The starting design was a 63-residue minibinder, set against a Rap1a immunity protein domain-containing protein from Sphingomonadales. Its first and second helices, and the loop between them, lay across a largely helical face of the target.

Target sequence: MKLKVLIVLAALMGSSNLPASASDTPRFDGKALLQQCDSAEPLIAMSCWSFITGVLEGSLATSAAREEKPIICLPEVYSQRMIRDSVLAWIRLNEQYQPLSSGPLVTQAMRRQFPCNSD

Starting binder sequence: MEEYLAQVKAKIEAMLARGILVEKEDVDEIIGKLRGKFPSEEARKRIEELKEELYRIVEEAAQ

Co-folded model of the target and the binder:
């Protein structure tokens, strides 16, 4: 009993120091996202808009499904343009994060631009 | 051109059907890109007609 628990705890605590997916270059990183958002092609620009909305909806749906408080808190009055512009402005100002995968990057931008207060 | 314009309209309609609010300013941005992509006089007329149609669609969706 105790030995099995210790083995399980050691396995969990012995998590690799190697970054998961460190060898995987994201195929859709923040630079690629910004290229879509800045595209002169209307259909490509709208794909950027749909991606950002999808990340937001996925985050909210995940929190709701887990019965947890959301990590992104939108103001009472908002538009999709306001959300996109805020997220993209943050990403442009934080060039050091642009090599990250776009999903996590957009999530982080939204957490910074639309934080949840301690309520 | 007409196929591309139809795809643009369909994508905006799909976004609205998902409950994504698309505003007139978003339409203006897309129209600006279309004017750059299709600069001919014939295209200008068609793009203006599309703009007016999209304005109606997004205004009705906002109700």

The binder's first helix rested on target Pro42, Leu43 and Met46, and its loop on Thr53 and Gln80. Its second helix covered target Trp49, offering acidic side chains to Arg81 and Arg84 and a lysine to Glu41. All structures and binding effects described here were inferred by computation, not observed. Each variant was made from, and compared with, the best design so far, called the incumbent.

The first variant changed leucine 21 to lysine and leucine 34 to lysine, which, per the model, probably lowered affinity sharply. Binder Leu21, in the loop, had grazed target Gln80, while Leu34, in the second helix, had rested on target Pro42. The variant could not be placed reliably. A charge against the nonpolar proline was a plausible cause, but the mutations were not separated.

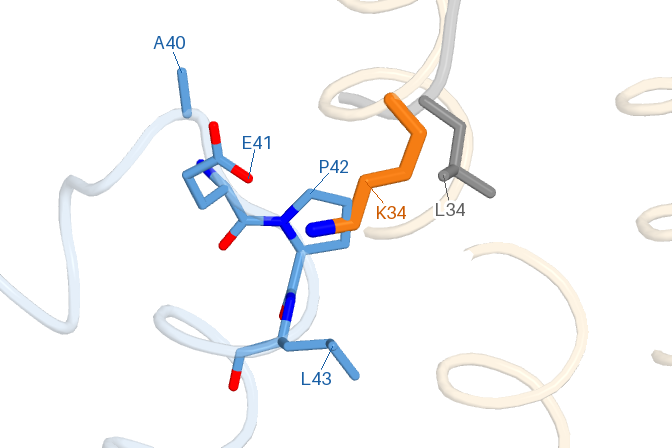
Leucine 34 to lysine, overlaid on the earlier pose near target Glu41, Pro42 and Leu43, with the old side chain gray, the new one orange and target residues blue. Here and below, any dashes link polar atoms that lie close in one sampled model; only those that persist from model to model count as bonds in the text.

Mutating glutamate 29 to arginine was predicted to render the binder less potent. This second-helix glutamate had lain against target Trp49 and formed a salt bridge with Arg81. The arginine instead brought positive charge close to target Arg81 and Arg84, presumably trading attraction for repulsion.

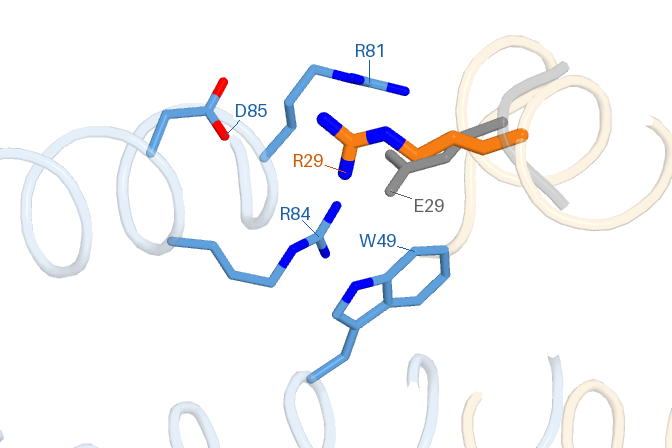
Glutamate 29 to arginine, with target Trp49, Arg81, Arg84 and Asp85.

Lysine 37 to alanine gave a predicted loss of affinity. The second-helix lysine had paired with target Glu41, which alanine could not reach, and binder Tyr4 also lost its hydrogen bond to that glutamate. New contacts around target Gln80 apparently did not compensate.

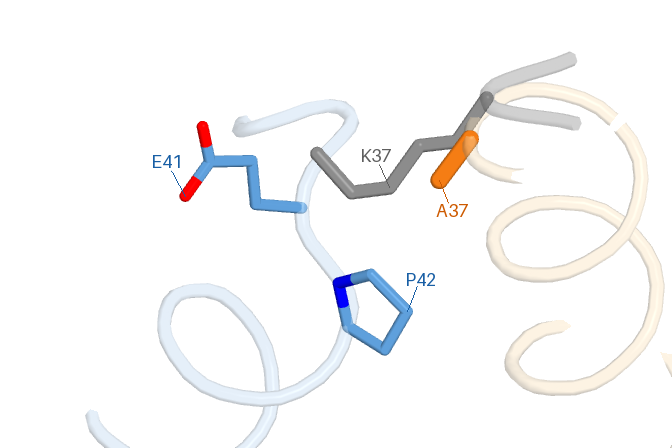
Lysine 37 to alanine, with target Glu41 and Pro42.

Together, arginine 18 to leucine and leucine 21 to isoleucine left computed binding essentially where it was. The first helix gave up its salt bridge from Arg18 to target Glu57, while Ile21 brushed target Gln80 much as leucine had. The bridge seemed dispensable here, as exposed ion pairs often are, and the starting design remained the incumbent.

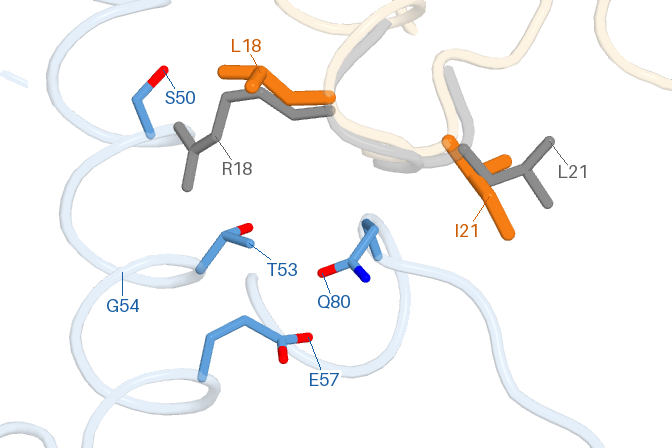
Arginine 18 to leucine and leucine 21 to isoleucine, with target Thr53, Glu57 and Gln80.

With glutamate 23 mutated to glutamine, the binder was expected to associate about as readily as before. This loop residue had only skimmed target Ser79, and its neutral replacement skimmed Ser79 and Gln80. With so little contact, the charge seemed to matter little, and the mutation was not kept.

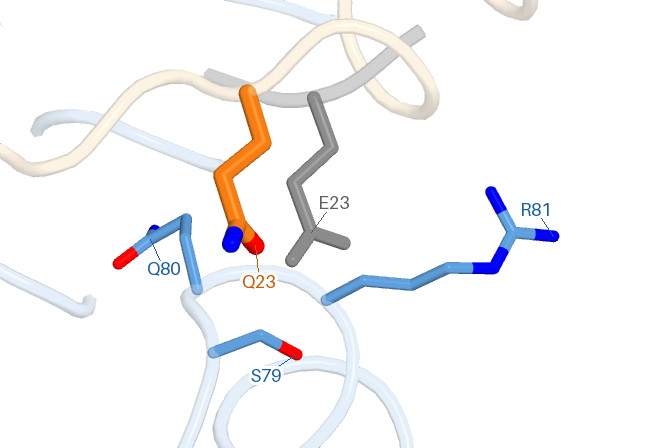
Glutamate 23 to glutamine, with target Ser79, Gln80 and Arg81.

Alanine 14 to arginine with methionine 15 to phenylalanine, both in the first helix, probably boosted affinity, according to the model. Position 14 stayed clear of the target. Binder Met15 had rested on target Trp49, whereas Phe15 also reached Ser50, Thr53 and Gln80, and binder Glu23 gained a hydrogen bond to target Ser79. The broad ring filling this patch was the likelier cause, although it was not tested alone. Both mutations passed into the new incumbent.

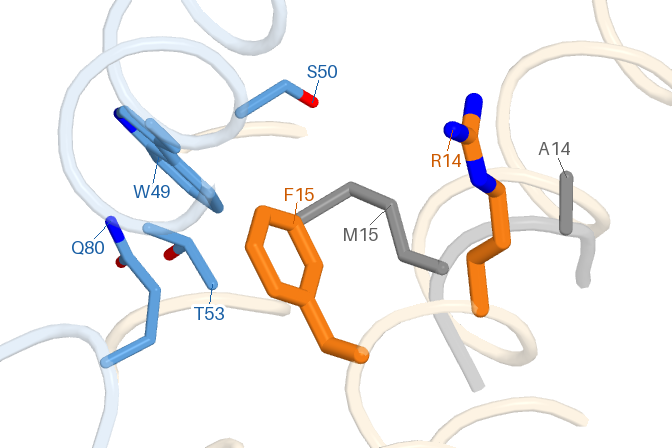
Methionine 15 to phenylalanine and alanine 14 to arginine, with target Trp49, Ser50, Thr53 and Gln80.

Glycine 32 to serine made for a more potent binder in the prediction, and was carried forward. Neither residue held any lasting contact with the target, so the interface did not explain the gain. Replacing a flexible glycine may have steadied the second helix.

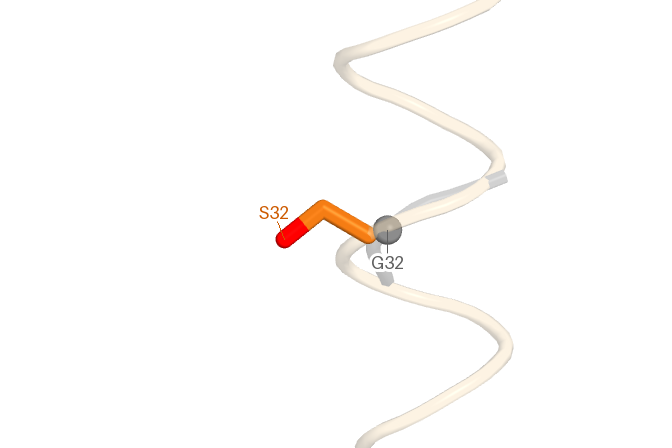
Glycine 32 to serine, with no target residue near enough to be drawn.

The variant combining lysine 11 to arginine and arginine 18 to lysine showed a predicted drop in affinity. In the first helix, Arg11 stayed against target Leu43 and Met46 and added a hydrogen bond to the Leu43 backbone. Lys18 lost the bridge to target Glu57, and binder Phe15 slipped from target Thr53 and Gln80. Since that bridge had been lost earlier without evident cost, the shifted ring was perhaps the better explanation.

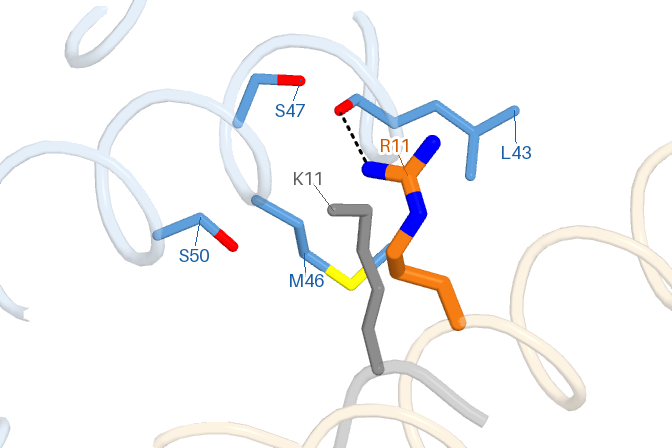
Lysine 11 to arginine, with target Leu43, Met46, Ser47 and Ser50.

Lysine 11 to histidine pushed modelled binding neither up nor down to any clear degree, and was not retained. The histidine kept contact with target Met46 but not Leu43, while binder Asp26 gained a hydrogen bond to target Gln80. Lysine was apparently not essential here.

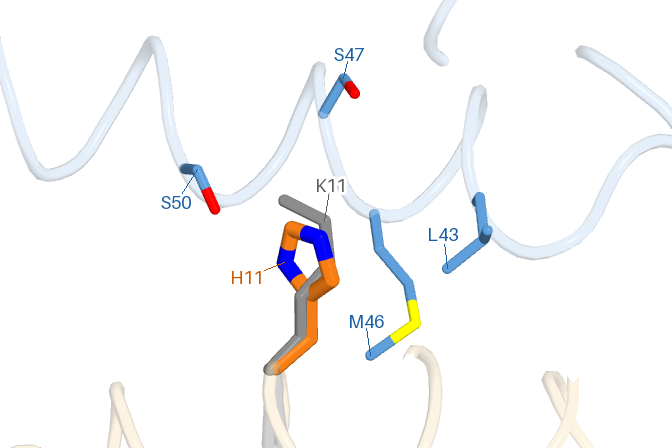
Lysine 11 to histidine, with target Leu43, Met46, Ser47 and Ser50.

A variant bearing lysine 11 to arginine and glutamate 25 to phenylalanine was predicted to associate far less readily than the incumbent. Binder Arg11 again bonded to the backbone of target Leu43. In the second helix, Glu25 had lain along target Arg81, which the uncharged Phe25 hardly reached. Once more, binder Phe15 left target Thr53 and Gln80, and the bridge to Glu57 disappeared. The recurrence cast suspicion on Arg11, without isolating it.

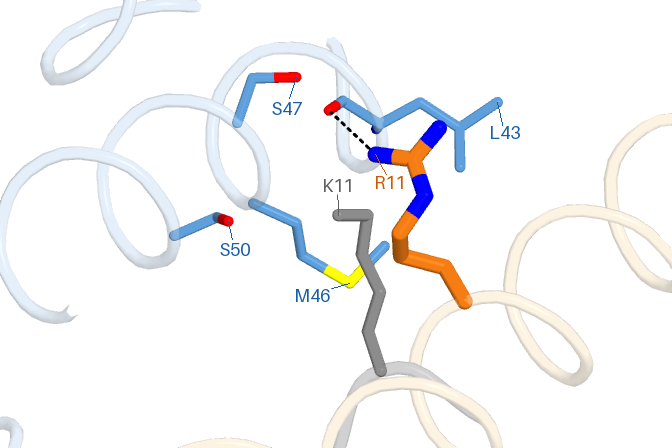
Lysine 11 to arginine in the variant with binder Phe25, beside target Leu43, Met46, Ser47 and Ser50.

By the model's estimate, isoleucine 12 to serine probably did little to affinity. The small polar residue largely gave up the first-helix isoleucine's contact with target Met46. Binder Phe15 moved from target Thr53 and Gln80 onto Met46, and binder Lys11 found hydrogen bonds to target Ser47 and the Leu43 backbone. These gains may have offset the losses, so a shifted ring was not always costly. The incumbent stood.

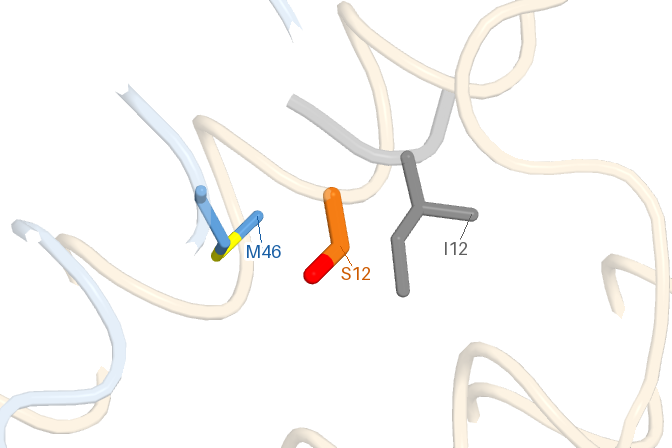
Isoleucine 12 to serine, with target Met46.

Phenylalanine 15 to aspartate with glutamate 29 to alanine was expected to leave the binder much less potent. Binder Asp15 kept only a glancing contact with target Ser50, and Ala29 could not replace the glutamate's bridges to target Arg81 and Arg84. Binder Ile20 also lifted from target Ser79 and Gln80. Nonpolar cover and charge pairing were removed together, and either could have driven the decline.

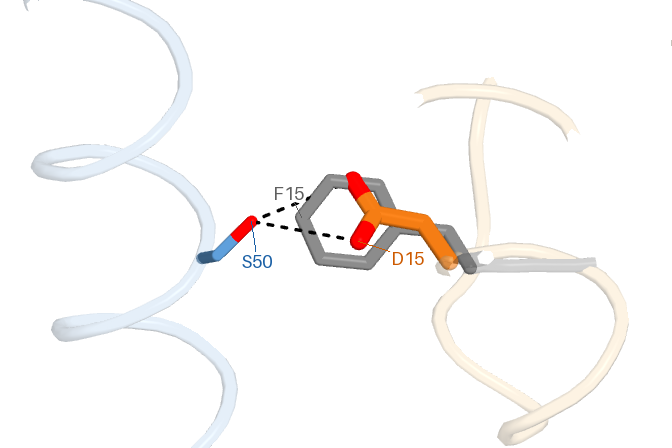
Phenylalanine 15 to aspartate beside target Ser50, with the old binder overlaid on the new pose.

For tyrosine 4 to leucine with glutamate 23 to leucine, the prediction was a loss of affinity. Early in the first helix, Tyr4 had covered target Pro42 and Leu43 and hydrogen-bonded to Glu41 and the Leu43 backbone. Leucine retained only nonpolar contact with Leu43. Binder Leu23 still lay against target Ser79 and Arg81, but without the hydrogen bond to Ser79. Lost polar contacts at either position could have been responsible.

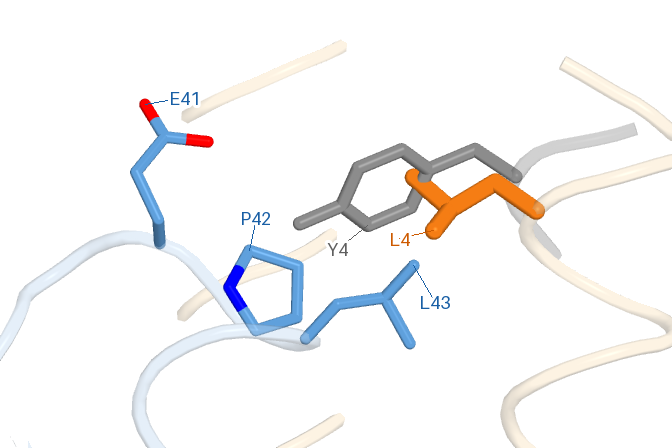
Tyrosine 4 to leucine, with target Glu41, Pro42 and Leu43.

Aspartate 26 to glutamate pushed computed binding steeply downward. The second-helix aspartate had sat against target Trp49 and bridged to Arg81 and Arg84. Glutamate kept Trp49 and Arg84 but exchanged the Arg81 bridge for a hydrogen bond to that residue's backbone. Binder Glu29 also lost target Arg81, and binder Ile30 left target Pro42. The charge was unchanged, suggesting that the extra methylene did not fit.

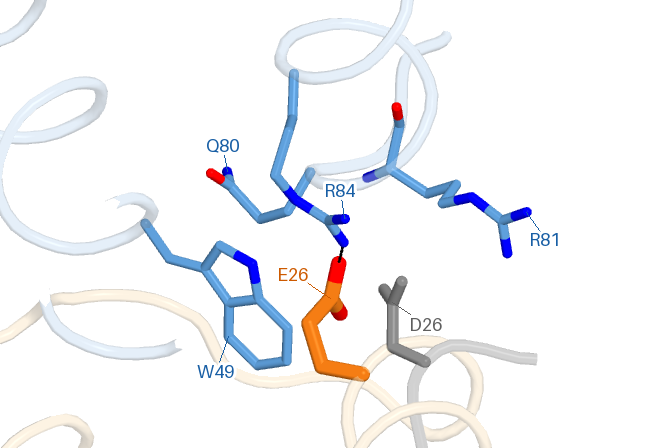
Aspartate 26 to glutamate, with target Trp49, Gln80, Arg81 and Arg84.

With aspartate 26 mutated to serine, the binder was modelled to associate more readily, and this variant became the incumbent. Serine stayed against target Trp49 and hydrogen-bonded to Gln80, although the salt bridges from this position vanished and binder Glu29 again lost target Arg81. Taken with the glutamate result, this implied a cramped site where small size mattered more than charge. A hydroxyl is also cheaper to strip of water than a carboxylate.

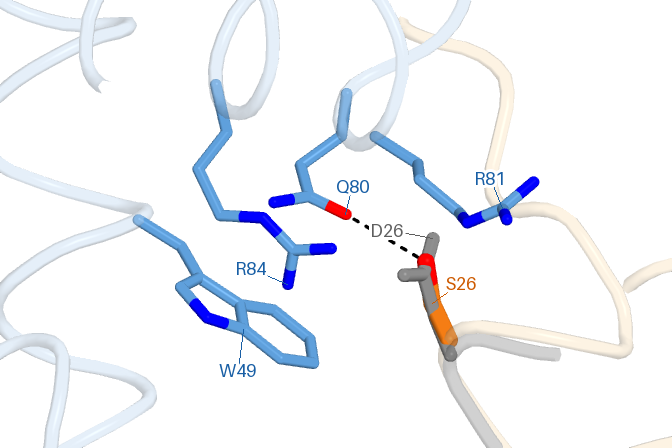
Aspartate 26 to serine, with target Trp49, Gln80, Arg81 and Arg84.

Valine 8 to threonine with glutamate 29 to aspartate probably lowered affinity greatly, per the model. In the first helix, Val8 had nestled against target Leu43 and Met46, whereas the more polar threonine only grazed Leu43. Binder Asp29 bridged to target Arg81 as well as Arg84, but binder Phe15 withdrew from target Trp49, Thr53 and Gln80. Poorer nonpolar packing may have outweighed the added ion pair, though neither mutation was tried alone.

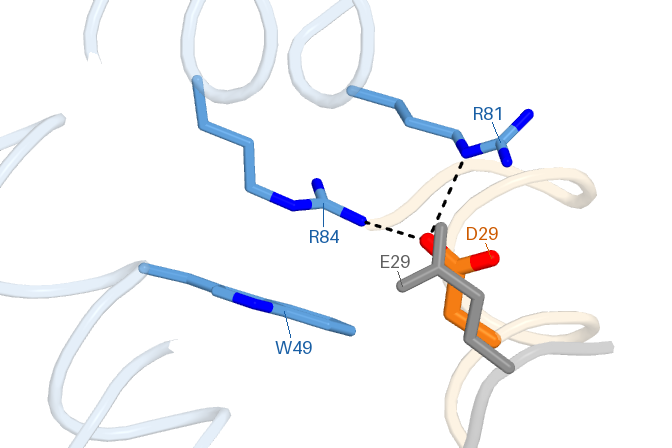
Glutamate 29 to aspartate, with target Trp49, Arg81 and Arg84.

The best design overall therefore carried alanine 14 to arginine, methionine 15 to phenylalanine, aspartate 26 to serine and glycine 32 to serine. It was predicted to bind far better than the starting design, with a confidently modelled interface.

Final binder sequence: MEEYLAQVKAKIERFLARGILVEKESVDEIISKLRGKFPSEEARKRIEELKEELYRIVEEAAQ

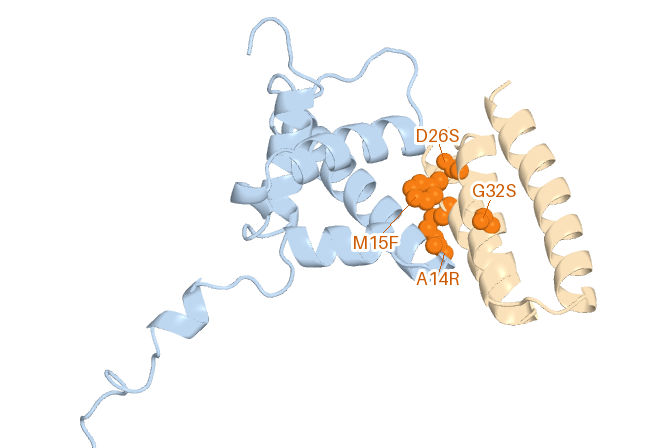
The final complex, with the target pale blue, the binder pale orange and side chains that differ from the start as orange spheres.

The predictions favored a binder that covered target Pro42, Leu43, Met46 and Trp49 with nonpolar side chains, here Val8, Ile30, Leu34 and an aromatic ring at position 15. Target Glu41 was well served by binder Lys37 and Tyr4, and target Arg84 by glutamate at position 29. Position 26 did best with a small, neutral hydrogen-bonding residue facing target Trp49 and Gln80, and serine was preferred to glycine at position 32, away from the interface. Binder positions 12, 18 and 23 tolerated some substitutions.

The clearest things to avoid were glutamate at binder position 26, positive charge at 29 and truncation of Lys37. On the weaker evidence of paired mutations, the predictions also disfavored arginine at 11 and polar or charged residues at 8, 15 and 34. Throughout, a close fit appeared to count for more than additional salt bridges.